Q: What is the target, and where does the binder sit?

A: It is a GIY-YIG nuclease family protein from Bacteroidota, possibly just one domain of it. The binder, a nanobody, sits along one of its strands and the neighbouring helices. All structures and outcomes here are computed predictions, unchecked by experiment.

Q: The target sequence is: MYFAYVIQCINFPDYFYKGHCENLEVRLKQHNSLKTKSNKHYAPFRIVYFEPFDTRDQAILKEKYWKTGAGRRYLQKILITVP

The starting nanobody is: QVQLQESGGGLVQAGGSLRLSCAASGNSFSDFWMGWYRQAPGKERELVASILPGNLTNYADSVKGRFTISRDNAKNTVYLQMNSLKPEDTAVYYCAAGDLRRRKHYIIEEILPDYWGQGTQVTVSS

Backbone model:
């Protein structure tokens, strides 16, 4: 099982990061241990949203979609209900 | 098809501890999302803690640092260790479970379980 996920910066609630992984706990710990260069200044994070997939390629495609303008608008609609 | 059975509820003084257990019958739940919800009188049911495959945990802000969710996949059992209990923790606590393969997406704070237990009363006196 593979995941496409969205994490939210705890200290800056409007900042979100999108990724994919095989293990949500391991990946979240990597983000919170400052091992990712792209978002290390925004740790700590929490997972707010995920979609499970049978293949890694499906999870990667979903992550790529979320990084488009249409994908960002989709996530804004569903995450607006998160305080 | 799947049954969840809670145990370990009861009456405890403020500052005390309880450990809730939830035994699942049926297939292995190692690939399932598991969670604890609670419902106080006159309030809506709320997620207290959840645990995903790979042991990723999530907690309501009101219980962080006091409650710990864990699971034993060999026993198909999920636990909620509740420490430093407060009167506002008084509620019926429900075990819940969901097959992560049944839905296309999950919002962590809005996961709708597929299965529910009967509930166990926790009462915290001052």

How do they meet?

A: Numbering each chain sequentially, the site centres on the target strand from Arg46 to Pro52. In the binder's CDR3, Tyr106 and Ile108 form backbone hydrogen bonds with target Phe50 and Val48, while Leu100 covers target Met1, Phe3 and Phe50. CDR2 adds hydrophobic contacts. Each mutant is made from the best design so far, called the template.

Q: If R103L and Y106S were made, would binding suffer?

A: Yes, predicted binding suffers, and no reliable pose emerges. In the template, CDR3's Arg103 only grazes target Pro52, whereas Tyr106 lies against Phe50 and Pro52. Serine is too small to replace that ring, a likely cause, though the two substitutions are not separated.

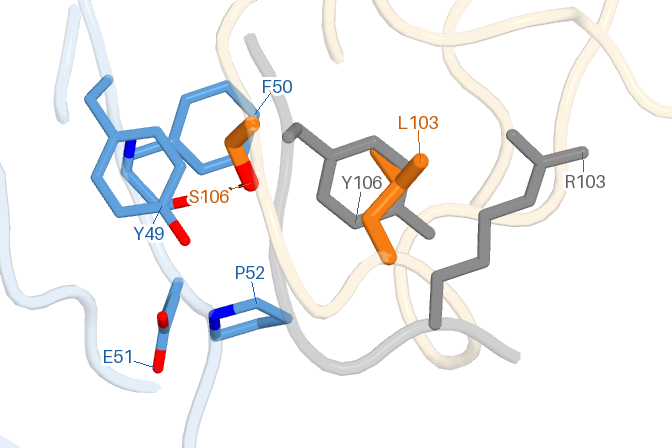
Y106S and R103L near target Phe50 and Pro52, with old side chains gray, new ones orange and target residues blue. Dashes in these pictures mark polar contacts in a single prediction; the text counts only contacts that most of the models share.

Q: How does the N55G, L56F mutant compare with the template?

A: Its predicted affinity falls short, and its placement is uncertain. In CDR2, Asn55 brushes target Glu25, and Leu56 nestles against Leu24, Glu25 and Ile47. Glycine may loosen the loop just as it has to accommodate a larger neighbour.

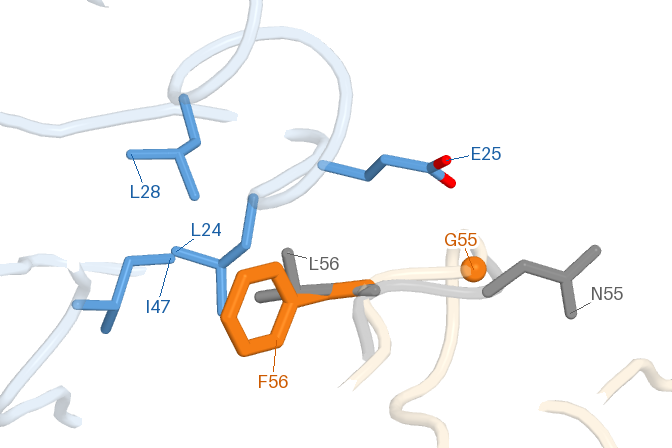
L56F and N55G beside target Leu24, Glu25, Leu28 and Ile47.

Q: Would Y106M with I108L outcompete the template?

A: No, it is expected to lose, with no dependable pose. Both binder positions pair with the target strand and touch Phe50. The replacements remain hydrophobic, so shape may matter, particularly the flat ring at 106.

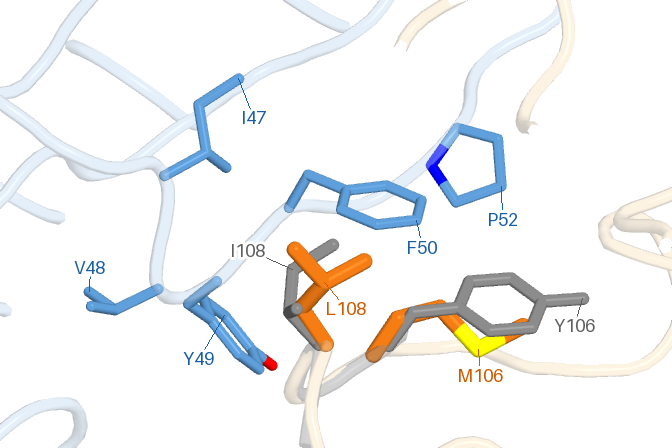
Y106M and I108L along target Ile47 to Pro52.

Q: For L52V, is binding stronger or weaker?

A: Weaker, by prediction, and the pose becomes unreliable. Leu52 in CDR2 rests on target Phe50. Valine is one carbon shorter and probably cannot reach the ring as well.

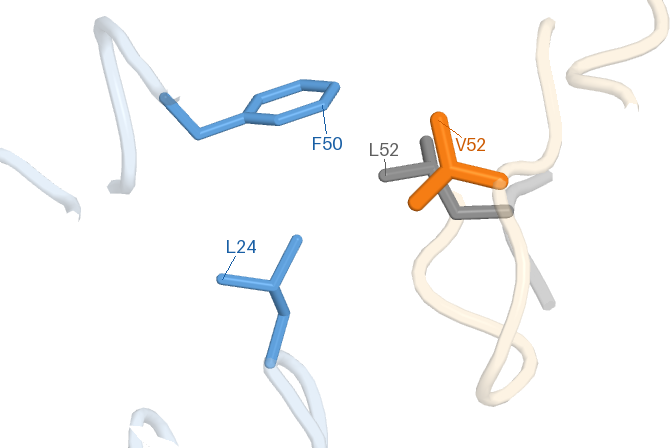
L52V near target Leu24 and Phe50.

Q: Would R101G hurt binding?

A: Yes, in the model it does, leaving no clear docking arrangement. CDR3's Arg101 lies against target Met1. Glycine removes that side chain and may also make the loop too flexible.

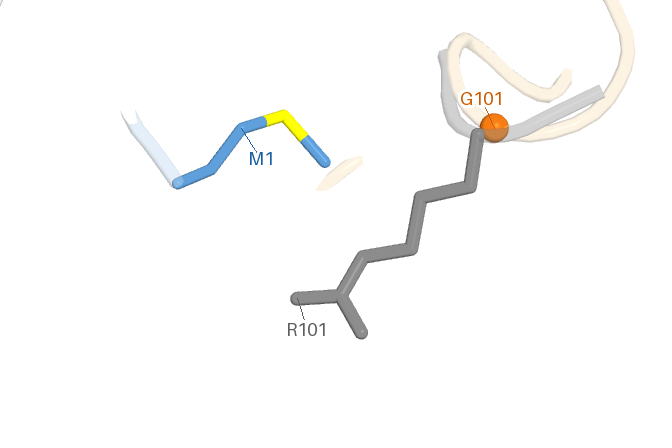
R101G beside target Met1.

Q: How does L52P with Y106M measure up?

A: It is predicted to bind less well and has no trustworthy pose. Both original residues contact target Phe50. Proline shortens one and constrains the backbone, while methionine removes the other's ring; either could be responsible.

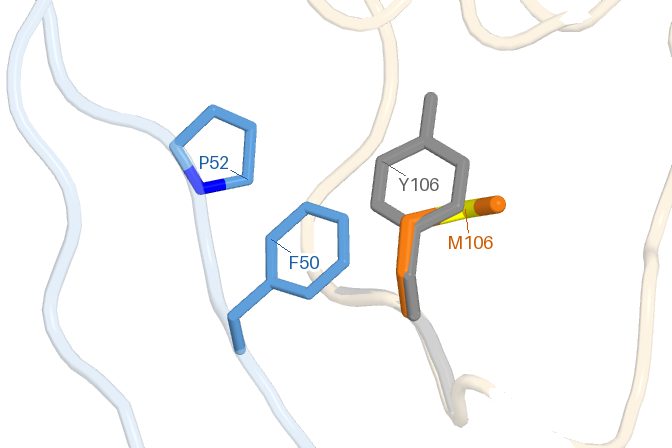
Y106M beside target Phe50 and Pro52.

Q: Would L56F with K104R win out over the template?

A: Probably not; they look evenly matched in the prediction. Phe56 keeps leucine's contacts and adds target Leu28. CDR3's Lys104 scarcely touched target Glu51 and Pro52, while Arg104 comes near the like-charged target Lys62. Binder Arg101 also gains a salt bridge to target Asp54. Gains and costs may cancel, so the template stays.

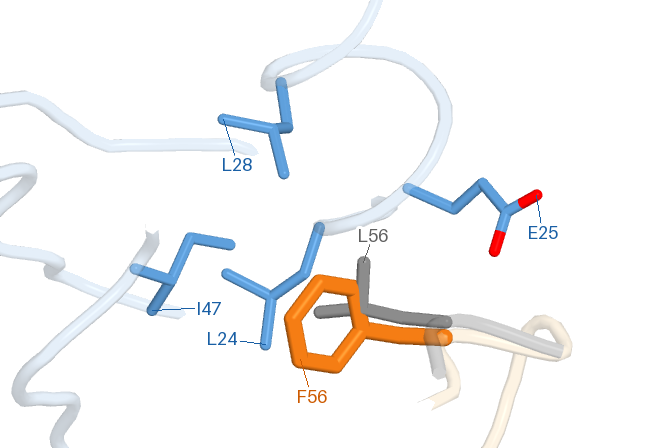
L56F among target Leu24, Glu25, Leu28 and Ile47.

Q: Is I108L alone stronger or weaker?

A: Neither; predicted binding is about equal, and Ile108 stays. Leucine preserves the backbone bond to target Val48 and trades packing on Val48 and Phe50 for Ile47. This tolerance points toward Y106M as the problem in their earlier pairing.

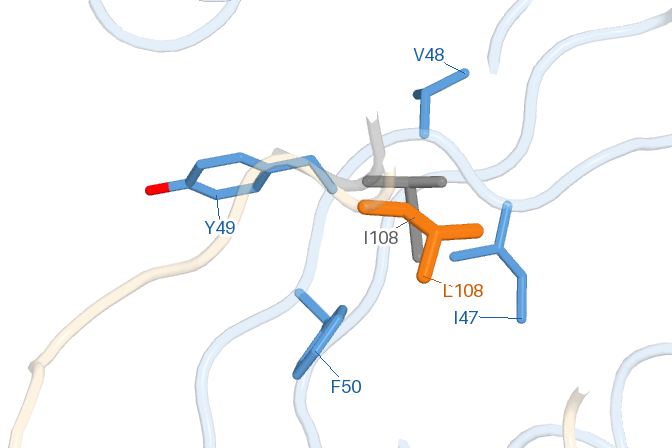
I108L beside target Ile47, Val48, Tyr49 and Phe50.

Q: Would binding suffer with G54R and L56E?

A: Yes, it is predicted to, and the pose is uncertain. CDR2's Gly54 lies at the margin, by target Asn23 and Glu25. Arginine adds bulk there, while glutamate at 56 would bring negative charge to a largely hydrophobic patch beside Glu25, plausibly a poor match.

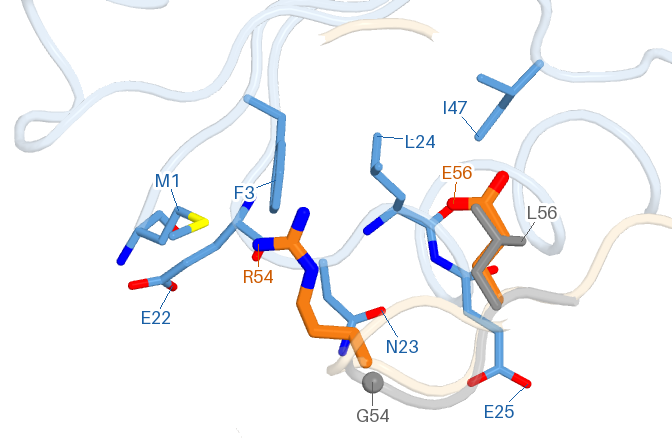
L56E and G54R laid onto the template's pose, near target Asn23, Leu24, Glu25 and Ile47.

Q: Where does L52T with L56F stand against the template?

A: Below it in computed affinity, without a convincing pose. Phe56 was accommodated alongside K104R, so suspicion falls on Thr52. Like valine, it is short and branched, and it offers target Phe50 less hydrophobic surface than leucine.

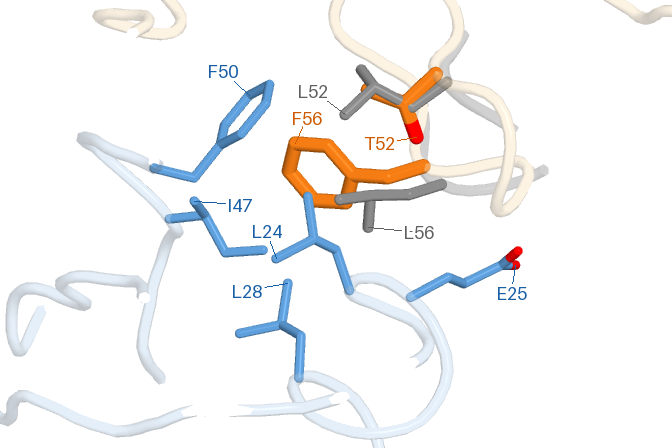
L56F and L52T near target Leu24, Ile47 and Phe50.

Q: Would D31N with L52Y outcompete the template?

A: Yes, by a large predicted margin, and this mutant becomes the template. In CDR1, Asp31 had no consistent contact, but neutral Asn31 settles against target Met1. Tyr52 meets Phe50 as leucine did, presumably with a broader, aromatic face. Neither substitution appears alone, so the credit cannot be divided.

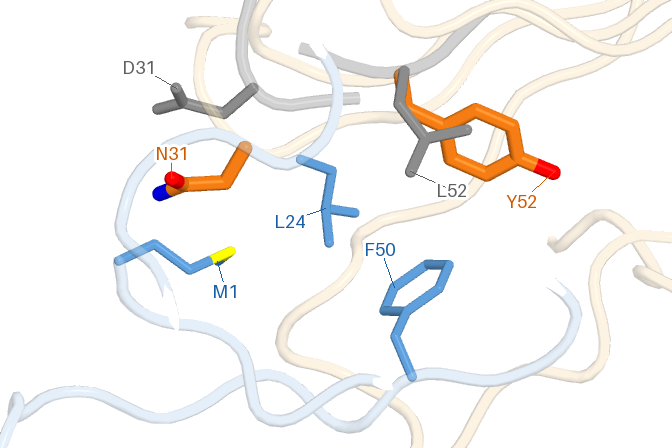
L52Y and D31N near target Met1, Leu24 and Phe50.

Q: Stronger or weaker for E110H?

A: Stronger in the model, so it is carried forward. Neither residue at this CDR3 position holds a lasting target contact. However, binder His105 exchanges packing on target Glu51 for hydrogen bonds to Tyr49, Glu51 and Tyr74. The benefit seems indirect, perhaps through how the loop settles.

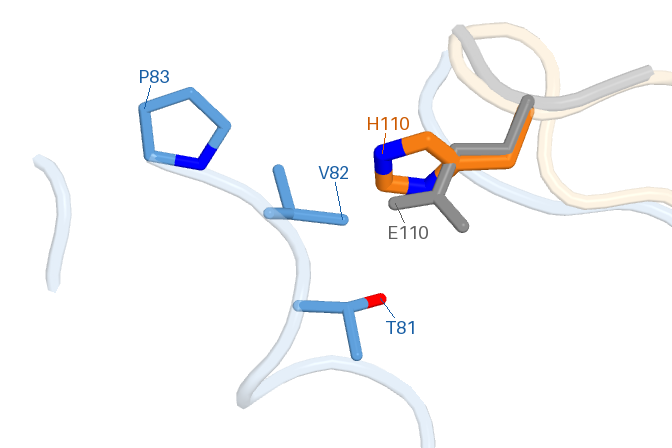
E110H near target Thr81, Val82 and Pro83.

Q: If N55V were made, would binding suffer?

A: Yes, predicted binding drops sharply. Valine presses on target Glu25, which asparagine only skimmed, but binder His105 loses its bonds to Glu51 and Tyr74. A branched hydrophobic residue may sit poorly in this turn and shift the binder.

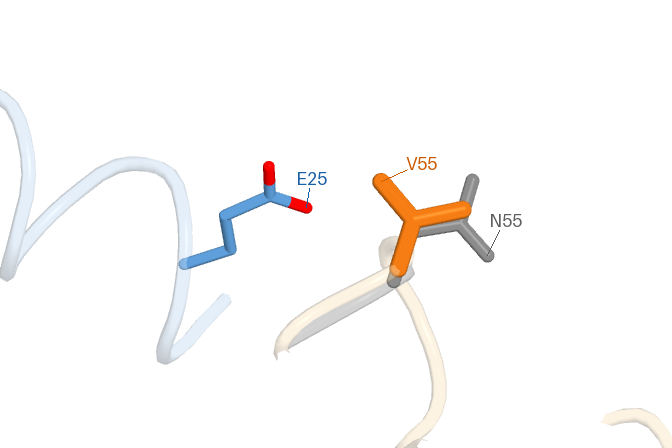
N55V beside target Glu25.

Q: How does R101Y compare?

A: It falls far short of the template in predicted affinity. Tyrosine touches target Met1 just as arginine does, so the contacts do not explain the loss. Both replacements at 101 remove a positive charge near target Asp54, which might matter.

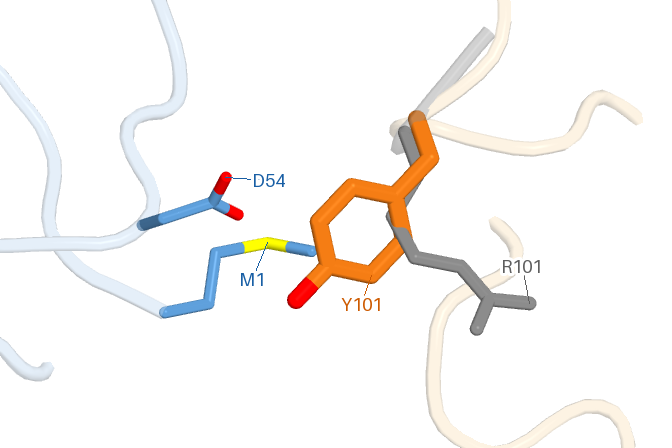
R101Y near target Met1 and Asp54.

Q: Would L56N with H105N outcompete the template?

A: No, it is expected to lose heavily, and no firm pose remains. Asparagine at 56 offers a polar group to target Leu24 and Ile47. At 105, it may be too short for histidine's three hydrogen bonds and lacks a ring to lay against Tyr49. Either change could be costly.

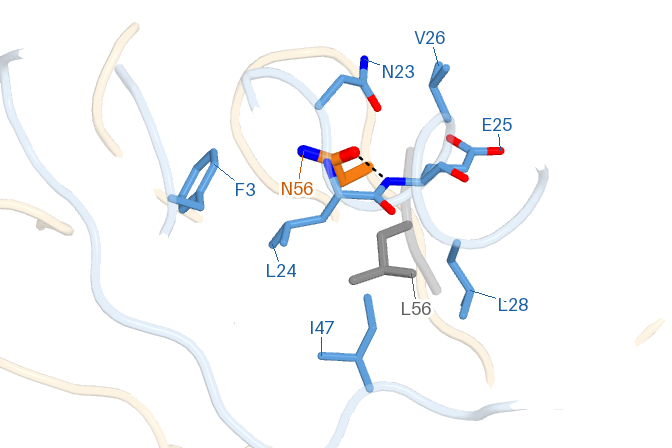
L56N near target Leu24, Glu25, Leu28 and Ile47.

Q: Is E109W stronger or weaker?

A: Much weaker, as modelled. CDR3's Glu109 forms a salt bridge with target Arg46. Tryptophan gives that up to lie against Val48, Val82 and Pro83, and the added packing apparently cannot replace the charge pair.

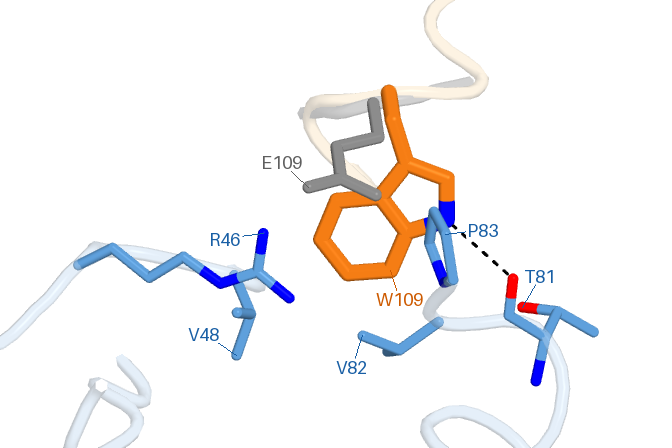
E109W among target Arg46, Val48, Val82 and Pro83.

Q: Would E109D cost any binding?

A: No, predicted binding improves, and this becomes the template. Aspartate keeps the salt bridge to target Arg46, while neighbouring binder Ile108 shifts its packing from Phe50 to Val48. The shorter acid may let the loop sit more comfortably along the strand.

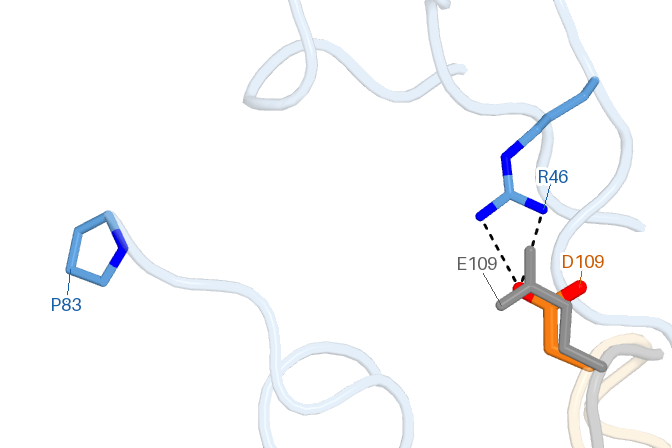
E109D near target Arg46 and Pro83.

Q: How does N55S compare with the template?

A: It matches closely in predicted affinity, so Asn55 stays. Serine, like asparagine, makes only glancing contact with target Glu25. A small polar residue seems sufficient here.

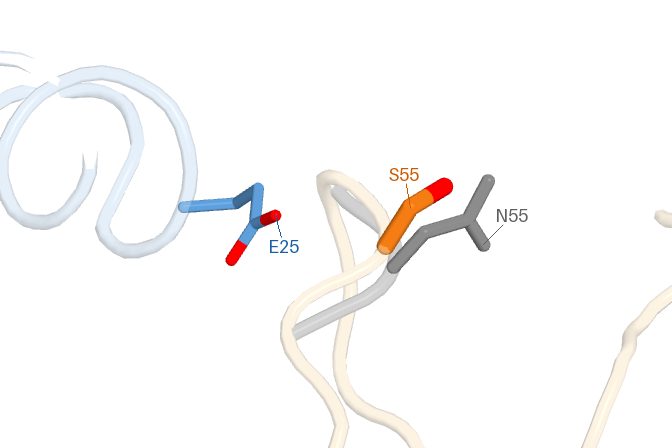
N55S beside target Glu25.

Q: Which design comes out best overall?

A: The one carrying D31N, L52Y, E109D and E110H. It has a confidently modelled interface and is predicted to bind far better than the start.

Its sequence is: QVQLQESGGGLVQAGGSLRLSCAASGNSFSNFWMGWYRQAPGKERELVASIYPGNLTNYADSVKGRFTISRDNAKNTVYLQMNSLKPEDTAVYYCAAGDLRRRKHYIIDHILPDYWGQGTQVTVSS

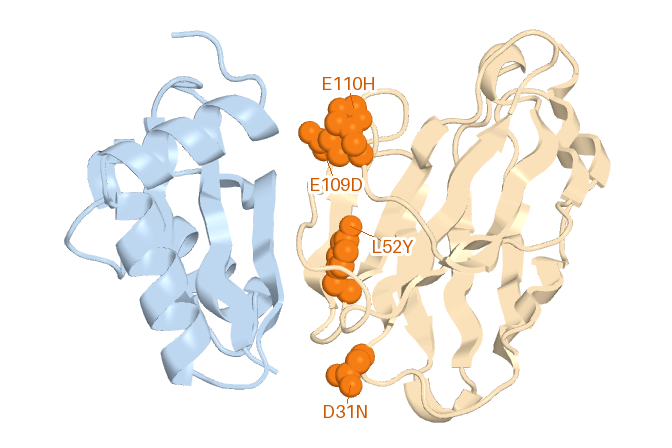
The final complex, with the target pale blue, the binder pale orange and side chains that differ from the start as orange spheres.

Q: What does this target want from a binder?

A: The predictions favor a CDR3 that pairs with the target strand through binder positions 106 and 108, with tyrosine at 106 and isoleucine or leucine at 108. Target Phe50 is the hydrophobic centre, covered by Leu100, Tyr106 and a large residue at 52. The best design has tyrosine there, together with Asn31 against target Met1. Position 56 suits leucine, and possibly phenylalanine, against target Leu24 and Ile47, while Ile107 rests on target Tyr49.

Around that core, they favor Arg101 beside target Met1, His105 bonding to target Tyr49, Glu51 and Tyr74, and an acid at 109, preferably aspartate, for target Arg46. Histidine is preferred to glutamate at 110, and 55 is best kept small and polar. They argue against short residues at 52, valine at 55, and trading Arg101 or the acid at 109 for an aromatic ring. Polar residues at 56 and loss of the ring at 106 also look unfavorable, though those appear only in paired substitutions.